# Fitting a nanobody to a MarR family regulator

A helical leucine lies within reach of all three of our nanobody's binding loops, the CDRs. It belongs to the target, a DNA-binding MarR family transcriptional regulator from Microbacteriaceae.

Target: MSELEQSELKAVLADLVQTNHRLTRVAAQATGNTDSPAMWRTLSALNGAHPMRLGDLAALSRVAQPTMTKLVSGLVESGQLERIPDPADARASLIGITASGVNNLLRWRSELASALVPLFADLSQAEIATLSGAVQIIRDHIDP

Starting binder: EVQLVESGGGLVQAGGSLRLSCVASGIISGLDGMAWYRQPPGNERDWVATIFGGRLAYADSVKGRFTVSRDNAKNTLYLQMNSLEPEDTATYYCWDALRDIWGQGTLVTVSS

Predicted starting complex, target first:
Amino acid sequence: MSELEQSELKAVLADLVQTNHRLTRVAAQATGNTDSPAMWRTLSALNGAHPMRLGDLAALSRVAQPTMTKLVSGLVESGQLERIPDPADARASLIGITASGVNNLLRWRSELASALVPLFADLSQAEIATLSGAVQIIRDHIDP
Amino acid sequence: EVQLVESGGGLVQAGGSLRLSCVASGIISGLDGMAWYRQPPGNERDWVATIFGGRLAYADSVKGRFTVSRDNAKNTLYLQMNSLEPEDTATYYCWDALRDIWGQGTLVTVSS
């Protein structure tokens, strides 16, 4: 790959990262859902991981630890998360996602996508195919 | 243009097994963000199982008896149902959550 091609790729990837962040925010606002973005980041992080300590979850989710304490308590009360005794330390707990939490995260992803559809209602089939191709390229390079 | 078609339902005696299939057309990014639901006669649809983000989740009533799997080459999602009970009698639907589409359903009847 030439130096010019690498420079162009870097610019596209930087723009892609920024655009994805904005798209997620716009979609969340459009749903009218009052739950915080931090809540959905927390569920997403646990969906792809083993149960972990609250401090590790806060770091992974980019959430301040006092905020994470409140989020976890609420999500445990609603049955979306669970506290699991840490086998290495009886005074500590691990946080894991429940089956209800996984299903709620999936429903949220569906609502997010539905809220975006009106913003893209004028896309042609060719444009939809382009978006689908971009998603597939990214998935193939970042997922095992 | 995306369609989901369930099959594999039928009449089975309690303790028996069935494997349901959900063939998905037009799905490009693999079989993820999908779920199985069931609707017992005269009741609402109940969640059964979900495959999402590399995780499988099951309702308590089916955990240990039902297993979700997929074959991306055939665009098919499976529900293996073992140790069936009369309470499992329902029409079973697959759901693609991102597209919010449902199959037509396949009836499972479990006799005592």
């Amino acid at each position: 790959m030439s130096e010019l091609e690498q420079s162009e790729l870097k610019a596209v990837l930087a723009d892609l990262v920024q655009t994805n962040h904005r798209l997620t925010r716009v979609a969340a606002q459009a749903t009218g859902n009052t739950d915080s973005p931090a809540m959905w980041r927390t569920l997403s992080a646990l969906n792809g991981a083993h149960p972990m300590r609250l401090g590790d979850l806060a770091a992974l989710s980019r959430v301040a630890q006092p905020t994470m304490t409140k989020l976890v308590s609420g999500l445990v009360e609603s049955g979306q998360l669970e506290r699991i005794p840490d086998p290495a330390d009886a005074r500590a707990s691990l946080i894991g996602i429940t089956a209800s939490g996984v299903n709620n995260l999936l429903r949220w992803r569906s609502e997010l996508a539905s809220a975006l559809v009106p913003l893209f209602a004028d896309l042609s089939q060719a444009e939809i195919a382009t978006l689908s191709g971009a998603v597939q390229i990214i998935r193939d390079h970042i997922d095992p | 243009e995306v369609q989901l078609v369930e099959s594999g339902g039928g009449l089975v005696q309690a303790g028996g097994s069935l494997r349901l299939s959900c063939v998905a057309s037009g799905i490009i990014s693999g079989l993820d963000g999908m779920a199985w639901y069931r609707q017992p006669p005269g009741n609402e649809r109940d969640w059964v199982a979900t495959i999402f983000g590399g995780r499988l989740a099951y309702a308590d009533s089916v955990k240990g008896r039902f297993t979700v799997s997929r074959d991306n080459a055939k665009n098919t999602l499976y529900l293996q149902m073992n140790s069936l009970e009369p309470e499992d009698t329902a029409t079973y639907y697959c759901w693609d959550a991102l597209r919010d589409i449902w199959g037509q359903g396949t009836l499972v009847t479990v006799s005592s």

Every complex here is a computed model, so each outcome is a prediction, not a measurement. Numbering is sequential along each chain. We compare each binder variant with the reference, the best design so far.

## p.Thr50Ile and p.Tyr58Phe

In CDR2, Thr50 hydrogen-bonds to target Asn103, and Tyr58 grazes target Ala99. True or false: these edits weaken predicted binding.

Result: False; it is about the same, and the reference stays. Ile50 rests against target Val102 and Asn103, perhaps offsetting the lost hydrogen bond. Phe58 still grazes Ala99.

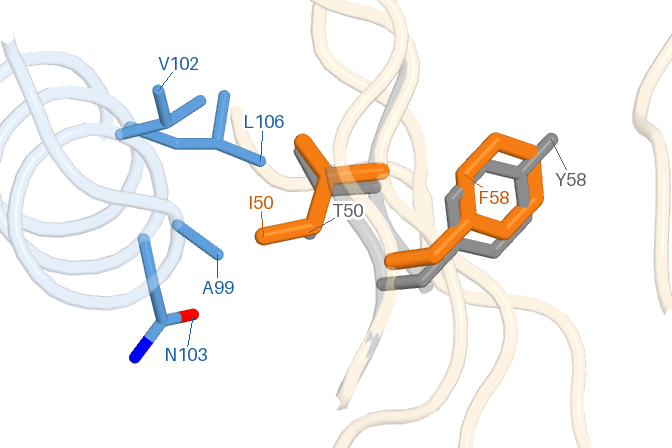
Edits p.Thr50Ile and p.Tyr58Phe (old side chains gray, new orange) with target Ala99, Val102, Asn103 and Leu106 (blue). Dashes in these pictures mark polar contacts in a single prediction; a bond that most other predictions lack is treated as absent in the text.

## p.Asp100Ile

Asp100 in CDR3 brushes target Ser110. Does isoleucine here sacrifice predicted binding strength?

Result: Yes, and the edit is dropped. No reliable pose emerges, and so light a contact does not explain why.

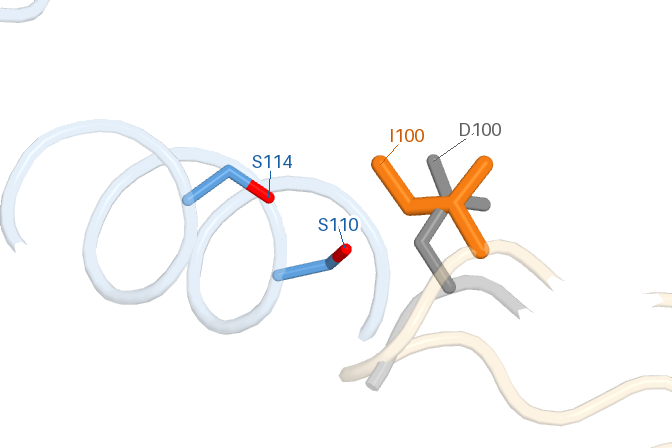
Edit p.Asp100Ile with target Ser110 and Ser114.

## p.Ser29Met and p.Arg55Lys

Ser29 in CDR1 skims target Gln136 and Arg139. Arg55 in CDR2 hydrogen-bonds to the target backbone at Leu46, Asn47 and Ala49, and leans on Ile97 and Val102. Could you say whether this pair is favourable?

Result: Neutral for predicted binding, so the reference stays. Met29 meets target Gln136, while Lys55 keeps the Ala49 bond and contacts Asn47 and Val102. Arginine's full network seems dispensable.

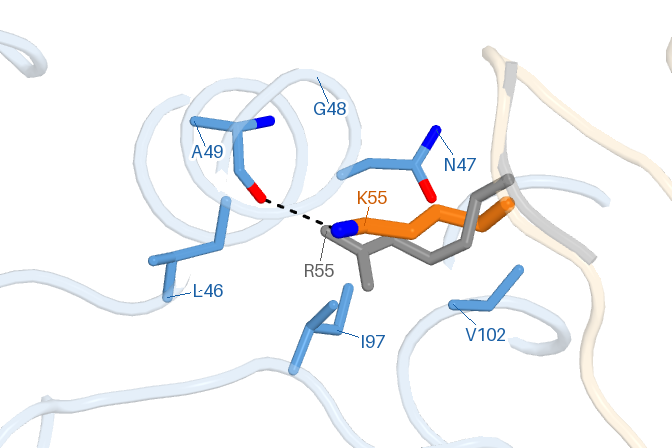
Edit p.Arg55Lys with target Leu46 to Ala49, Ile97 and Val102.

## p.Gly33Ala

Gly33 in CDR1 just reaches target Leu106. Should we expect an added methyl group to leave binding intact, or change it?

Result: Predicted binding changes for the better, giving a new reference. Ala33 still only grazes Leu106, but binder Thr50 now packs against that leucine, suggesting an indirect benefit.

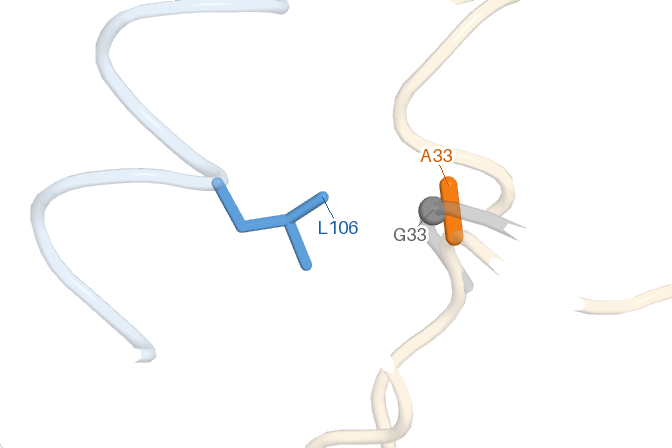
Edit p.Gly33Ala with target Leu106.

## p.Phe52Arg and p.Asp100Phe

Phe52 in CDR2 lies against target Leu105, Leu106 and Arg109, with a backbone hydrogen bond to Asn47. Binder Asp100 brushes target Ser110 and Ser114. True or false: this variant is predicted to bind less well.

Result: True, far less well, and we discard it. It has no dependable pose. A positive charge beside leucines and Arg109 is plausibly costly, though losing Asp100 may contribute.

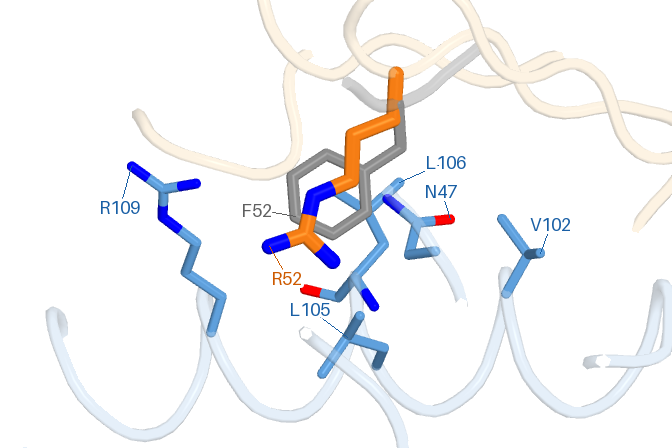
Edit p.Phe52Arg, overlaid on the earlier pose, with target Leu105, Leu106 and Arg109.

## p.Met34Trp and p.Ala97Ser

Met34 in CDR1 skims target Leu106. Ala97 in CDR3 sits against that leucine and makes a backbone hydrogen bond to target Ser110. Do these edits sacrifice strength?

Result: Yes, predicted strength falls sharply, and the pair is rejected. The binder cannot be placed confidently. Bulky tryptophan may distort its loop, but this variant cannot separate the edits.

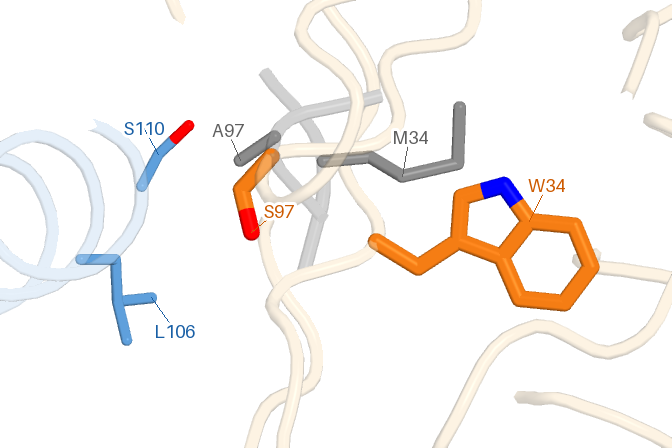
Edits p.Met34Trp and p.Ala97Ser with target Leu106 and Ser110.

## p.Phe52Leu

Binder Phe52 covers target Leu105, Leu106 and Arg109. Would you call a smaller hydrophobic side chain favourable?

Result: Yes, predicted binding improves, and this becomes the reference. Leu52 keeps those contacts and the backbone bond, and adds packing against target Asn47 and Val102, although binder Arg55 leaves target Ile97. Leucine probably fits this surface more snugly than a flat ring.

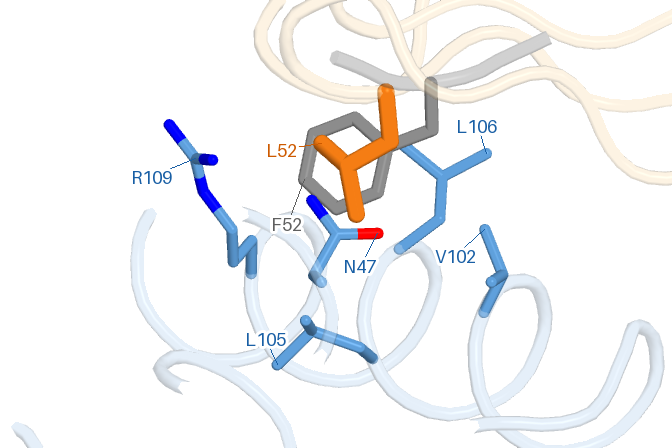
Edit p.Phe52Leu with target Asn47, Val102, Leu105, Leu106 and Arg109.

## p.Ala57Ser

Ala57 in CDR2 nestles against target Ala99 and Val102. Should we expect a hydroxyl to leave binding intact, or change it?

Result: Predicted binding becomes far worse, so alanine stays. No trustworthy pose appears. This nonpolar patch likely offers the hydroxyl neither room nor a bonding partner.

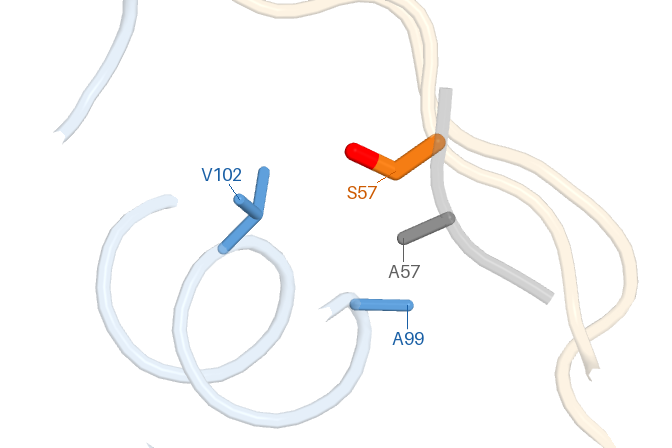
Edit p.Ala57Ser with target Ala99 and Val102.

## p.Thr50Glu

Binder Thr50 bonds to target Asn103 and contacts Leu106. True or false: with glutamate, predicted binding falls short of the reference.

Result: True, far short, and threonine stays. The pose is uncertain; a longer, charged side chain is probably hard to bury against this helix.

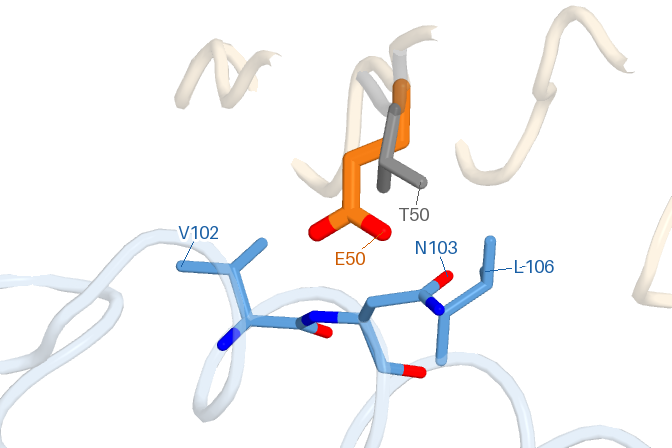
Edit p.Thr50Glu, overlaid on the earlier pose, with target Val102, Asn103 and Leu106.

## p.Gly54Ser and p.Leu98Ile

Gly54 in CDR2 has no lasting target contact, while Leu98 in CDR3 leans on target Arg109. Does this pair sacrifice strength?

Result: No, predicted strength improves, and both edits enter the reference. Ile98 contacts target Arg109 and Ser110, while Ser54 remains unengaged. Binder Ile28 gains target Ala129; binder Thr50 and Trp95 lose target Leu106, and Trp95 also loses Ser110. The binder may sit differently, but neither edit can be credited alone.

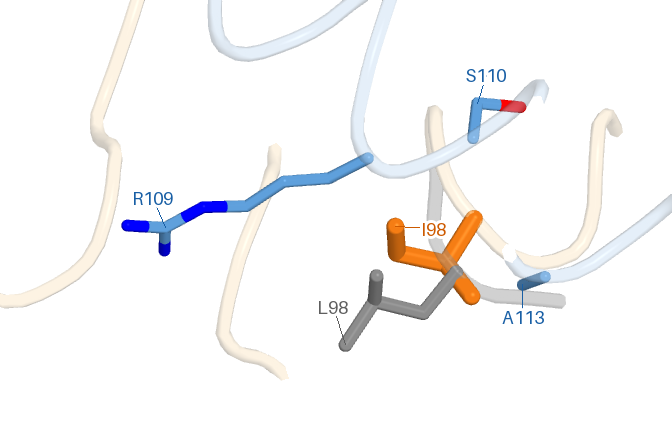
Edit p.Leu98Ile with target Arg109, Ser110 and Ala113.

## p.Asp32Ala and p.Ala97Val

Asp32 in CDR1 grazes target Arg109, and binder Ala97 engages target Leu106 and Ser110. May I ask whether these edits are favourable?

Result: No, they are predicted to be strongly unfavourable and are dropped. No convincing pose forms. Valine may crowd the helix, or the acid near Arg109 may be missed.

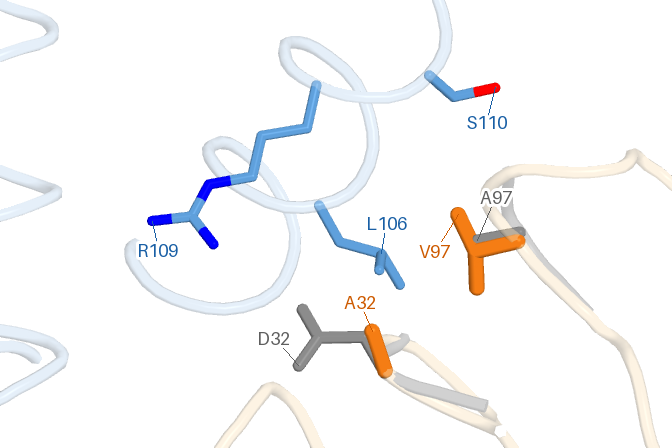
Edits p.Asp32Ala and p.Ala97Val, overlaid on the earlier pose, with target Leu106, Arg109 and Ser110.

## p.Thr50His

Binder Thr50 still hydrogen-bonds to target Asn103. Should we expect histidine to preserve binding, or change it?

Result: Predicted binding changes greatly for the worse, and the reference stands. There is no reliable pose. Histidine can hydrogen-bond, but its ring is presumably too wide here.

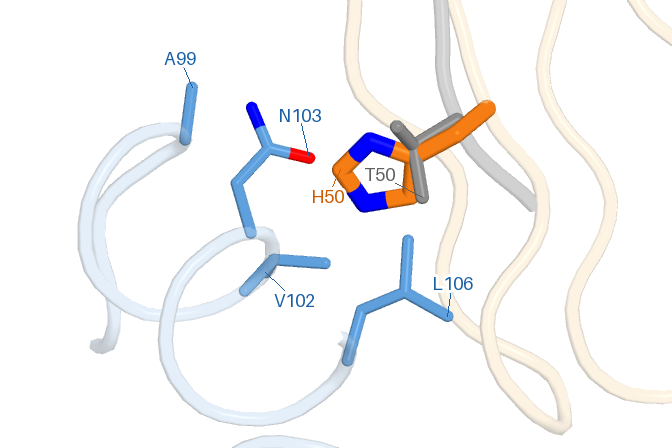
Edit p.Thr50His, overlaid on the earlier pose, with target Ala99, Val102, Asn103 and Leu106.

## p.Leu52Ile and p.Ile98Val

Binder Leu52 spans target Asn47, Val102, Leu105, Leu106 and Arg109; binder Ile98 meets Arg109 and Ser110. True or false: these edits lower predicted affinity.

Result: True, steeply, and neither is kept. Ile52 loses Asn47 and Val102, and Val98 merely skims target Ser110 and Ala113. Thinner packing at either position may outweigh a new salt bridge from binder Asp32 to Arg109.

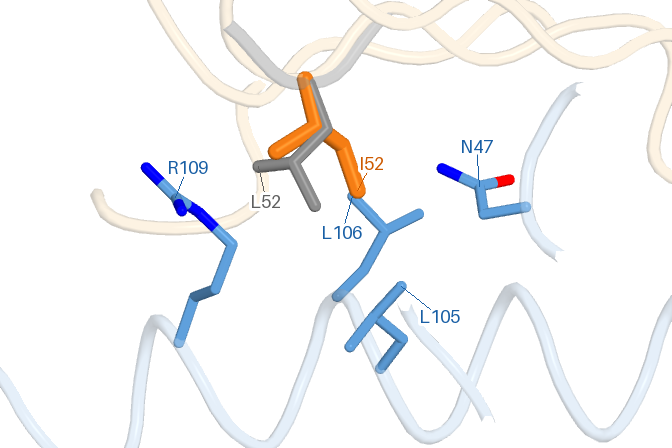
Edit p.Leu52Ile, with the old binder overlaid on the new pose, beside target Asn47, Leu105, Leu106 and Arg109.

## p.Thr50Leu and p.Ala97Leu

Binder Thr50 bonds to target Asn103, and binder Ala97 engages target Leu106 and Ser110. Does leucine at both positions sacrifice strength?

Result: Yes, the predicted loss is large, and the reference holds. The pose is unresolved. Either leucine could be too bulky so near the helix.

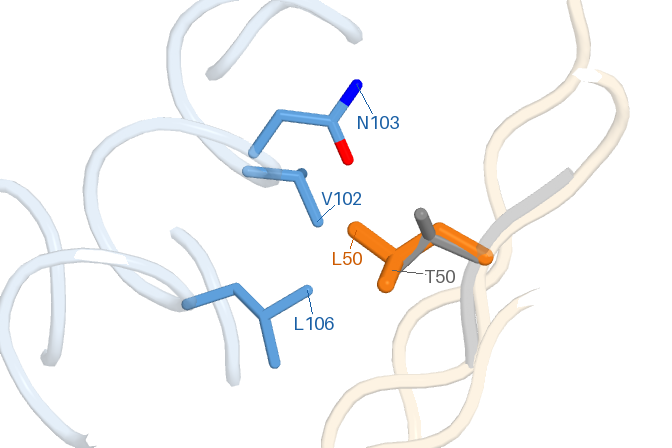
Edit p.Thr50Leu, overlaid on the earlier pose, with target Val102, Asn103 and Leu106.

## p.Leu52Thr

Binder Leu52 bridges the target's Asn47 loop and Leu106 helix. Could you say whether threonine is favourable here?

Result: No, predicted binding is far worse, so leucine stays. Thr52 only brushes target Asn47, Leu106 and Arg109, and binder Arg55 and Ala57 also lose contacts. Although binder Asp32 gains the Arg109 salt bridge, threonine seems too short and polar to fill this space.

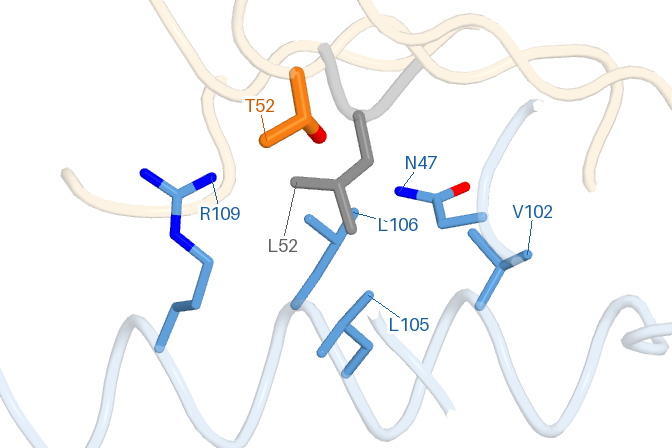
Edit p.Leu52Thr with target Asn47, Val102, Leu105, Leu106 and Arg109.

## p.Leu52Lys

Binder Leu52 touches target Arg109 as well as Val102, Leu105 and Leu106. Should we expect lysine to leave binding intact, or change it?

Result: Predicted binding worsens severely, and the edit is rejected. No credible pose results, probably because lysine brings positive charge into a greasy patch beside an arginine.

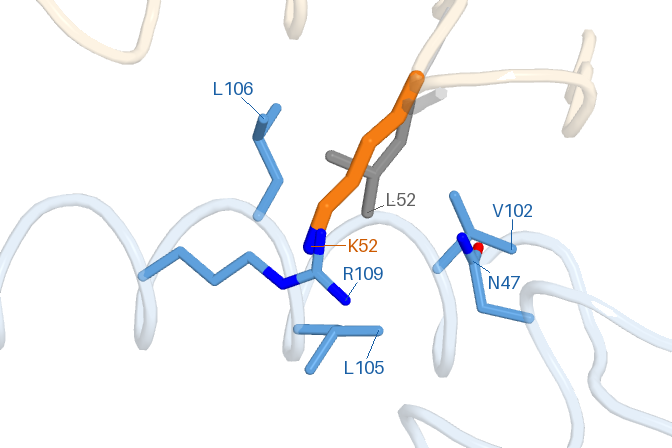
Edit p.Leu52Lys, overlaid on the earlier pose, with target Val102, Leu105, Leu106 and Arg109.

## p.Arg55Gly and p.Ala97Ser

Binder Arg55 bonds to the target backbone at Leu46, Asn47 and Ala49 and contacts Val102. Binder Ala97 engages target Leu106 and Ser110. True or false: this variant is predicted to bind less well.

Result: False; it is predicted to bind better and becomes the reference. Gly55 only grazes target Asn47 and Gly48, while Ser97 keeps alanine's contacts. Binder Thr50 regains target Leu106, and binder Leu52 loses Val102. These contacts do not readily explain the gain. Since Ser97 is tolerated here, p.Met34Trp is the likelier cause of that earlier pair's loss.

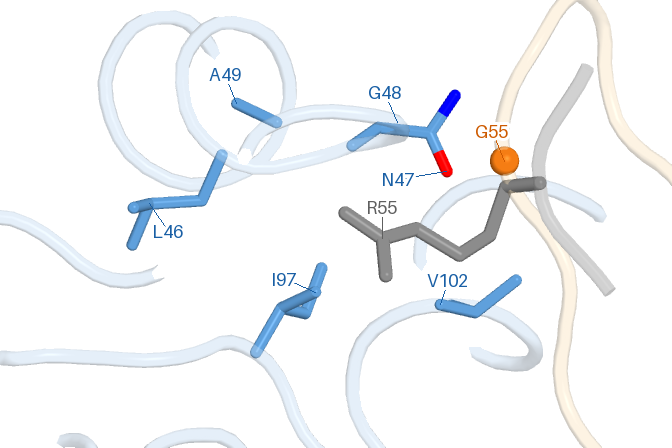
Edit p.Arg55Gly with target Leu46 to Ala49, Ile97 and Val102.

## What does this target want?

That last variant is the best overall: EVQLVESGGGLVQAGGSLRLSCVASGIISGLDAMAWYRQPPGNERDWVATILGSGLAYADSVKGRFTVSRDNAKNTLYLQMNSLEPEDTATYYCWDSIRDIWGQGTLVTVSS

It carries p.Gly33Ala, p.Phe52Leu, p.Gly54Ser, p.Arg55Gly, p.Ala97Ser and p.Leu98Ile. Its interface is confidently modelled, and its predicted binding is far better than the starting design's.

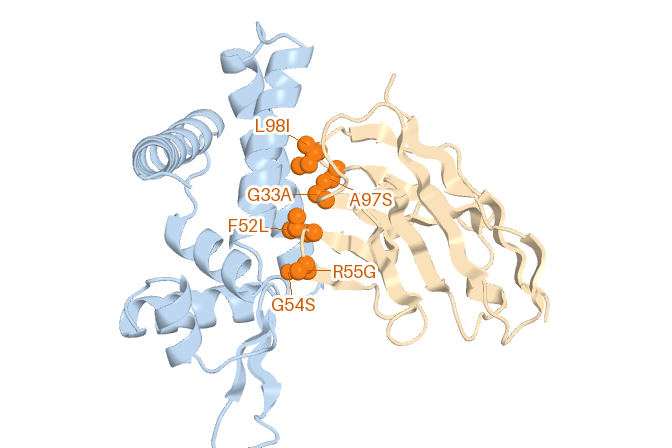
The final complex, with target pale blue, binder pale orange and side chains that differ from the start as orange spheres.

The predictions favour compact, uncharged side chains against the target helix from Ala99 to Ser110. Binder position 52 prefers leucine, which reaches both target Leu106 and the Asn47 loop. Position 50 suits a beta-branched residue: threonine bonds to target Asn103, and isoleucine is tolerated. Alanine suits positions 33 and 57, alanine or serine suits 97, and isoleucine appears to suit 98, though it is never tested alone. Around them, binder Trp47 covers target Ala99 and Asn103, binder Asp32 forms a salt bridge with target Arg109, and binder Ile28 meets target Ile128 and Ala129.

The predictions disfavour positive charge or threonine at binder position 52, glutamate or histidine at 50, serine at 57, and hydrophobic replacements for Asp100. On the weaker evidence of paired edits, they also discourage isoleucine at 52 and extra bulk at 34 or 97.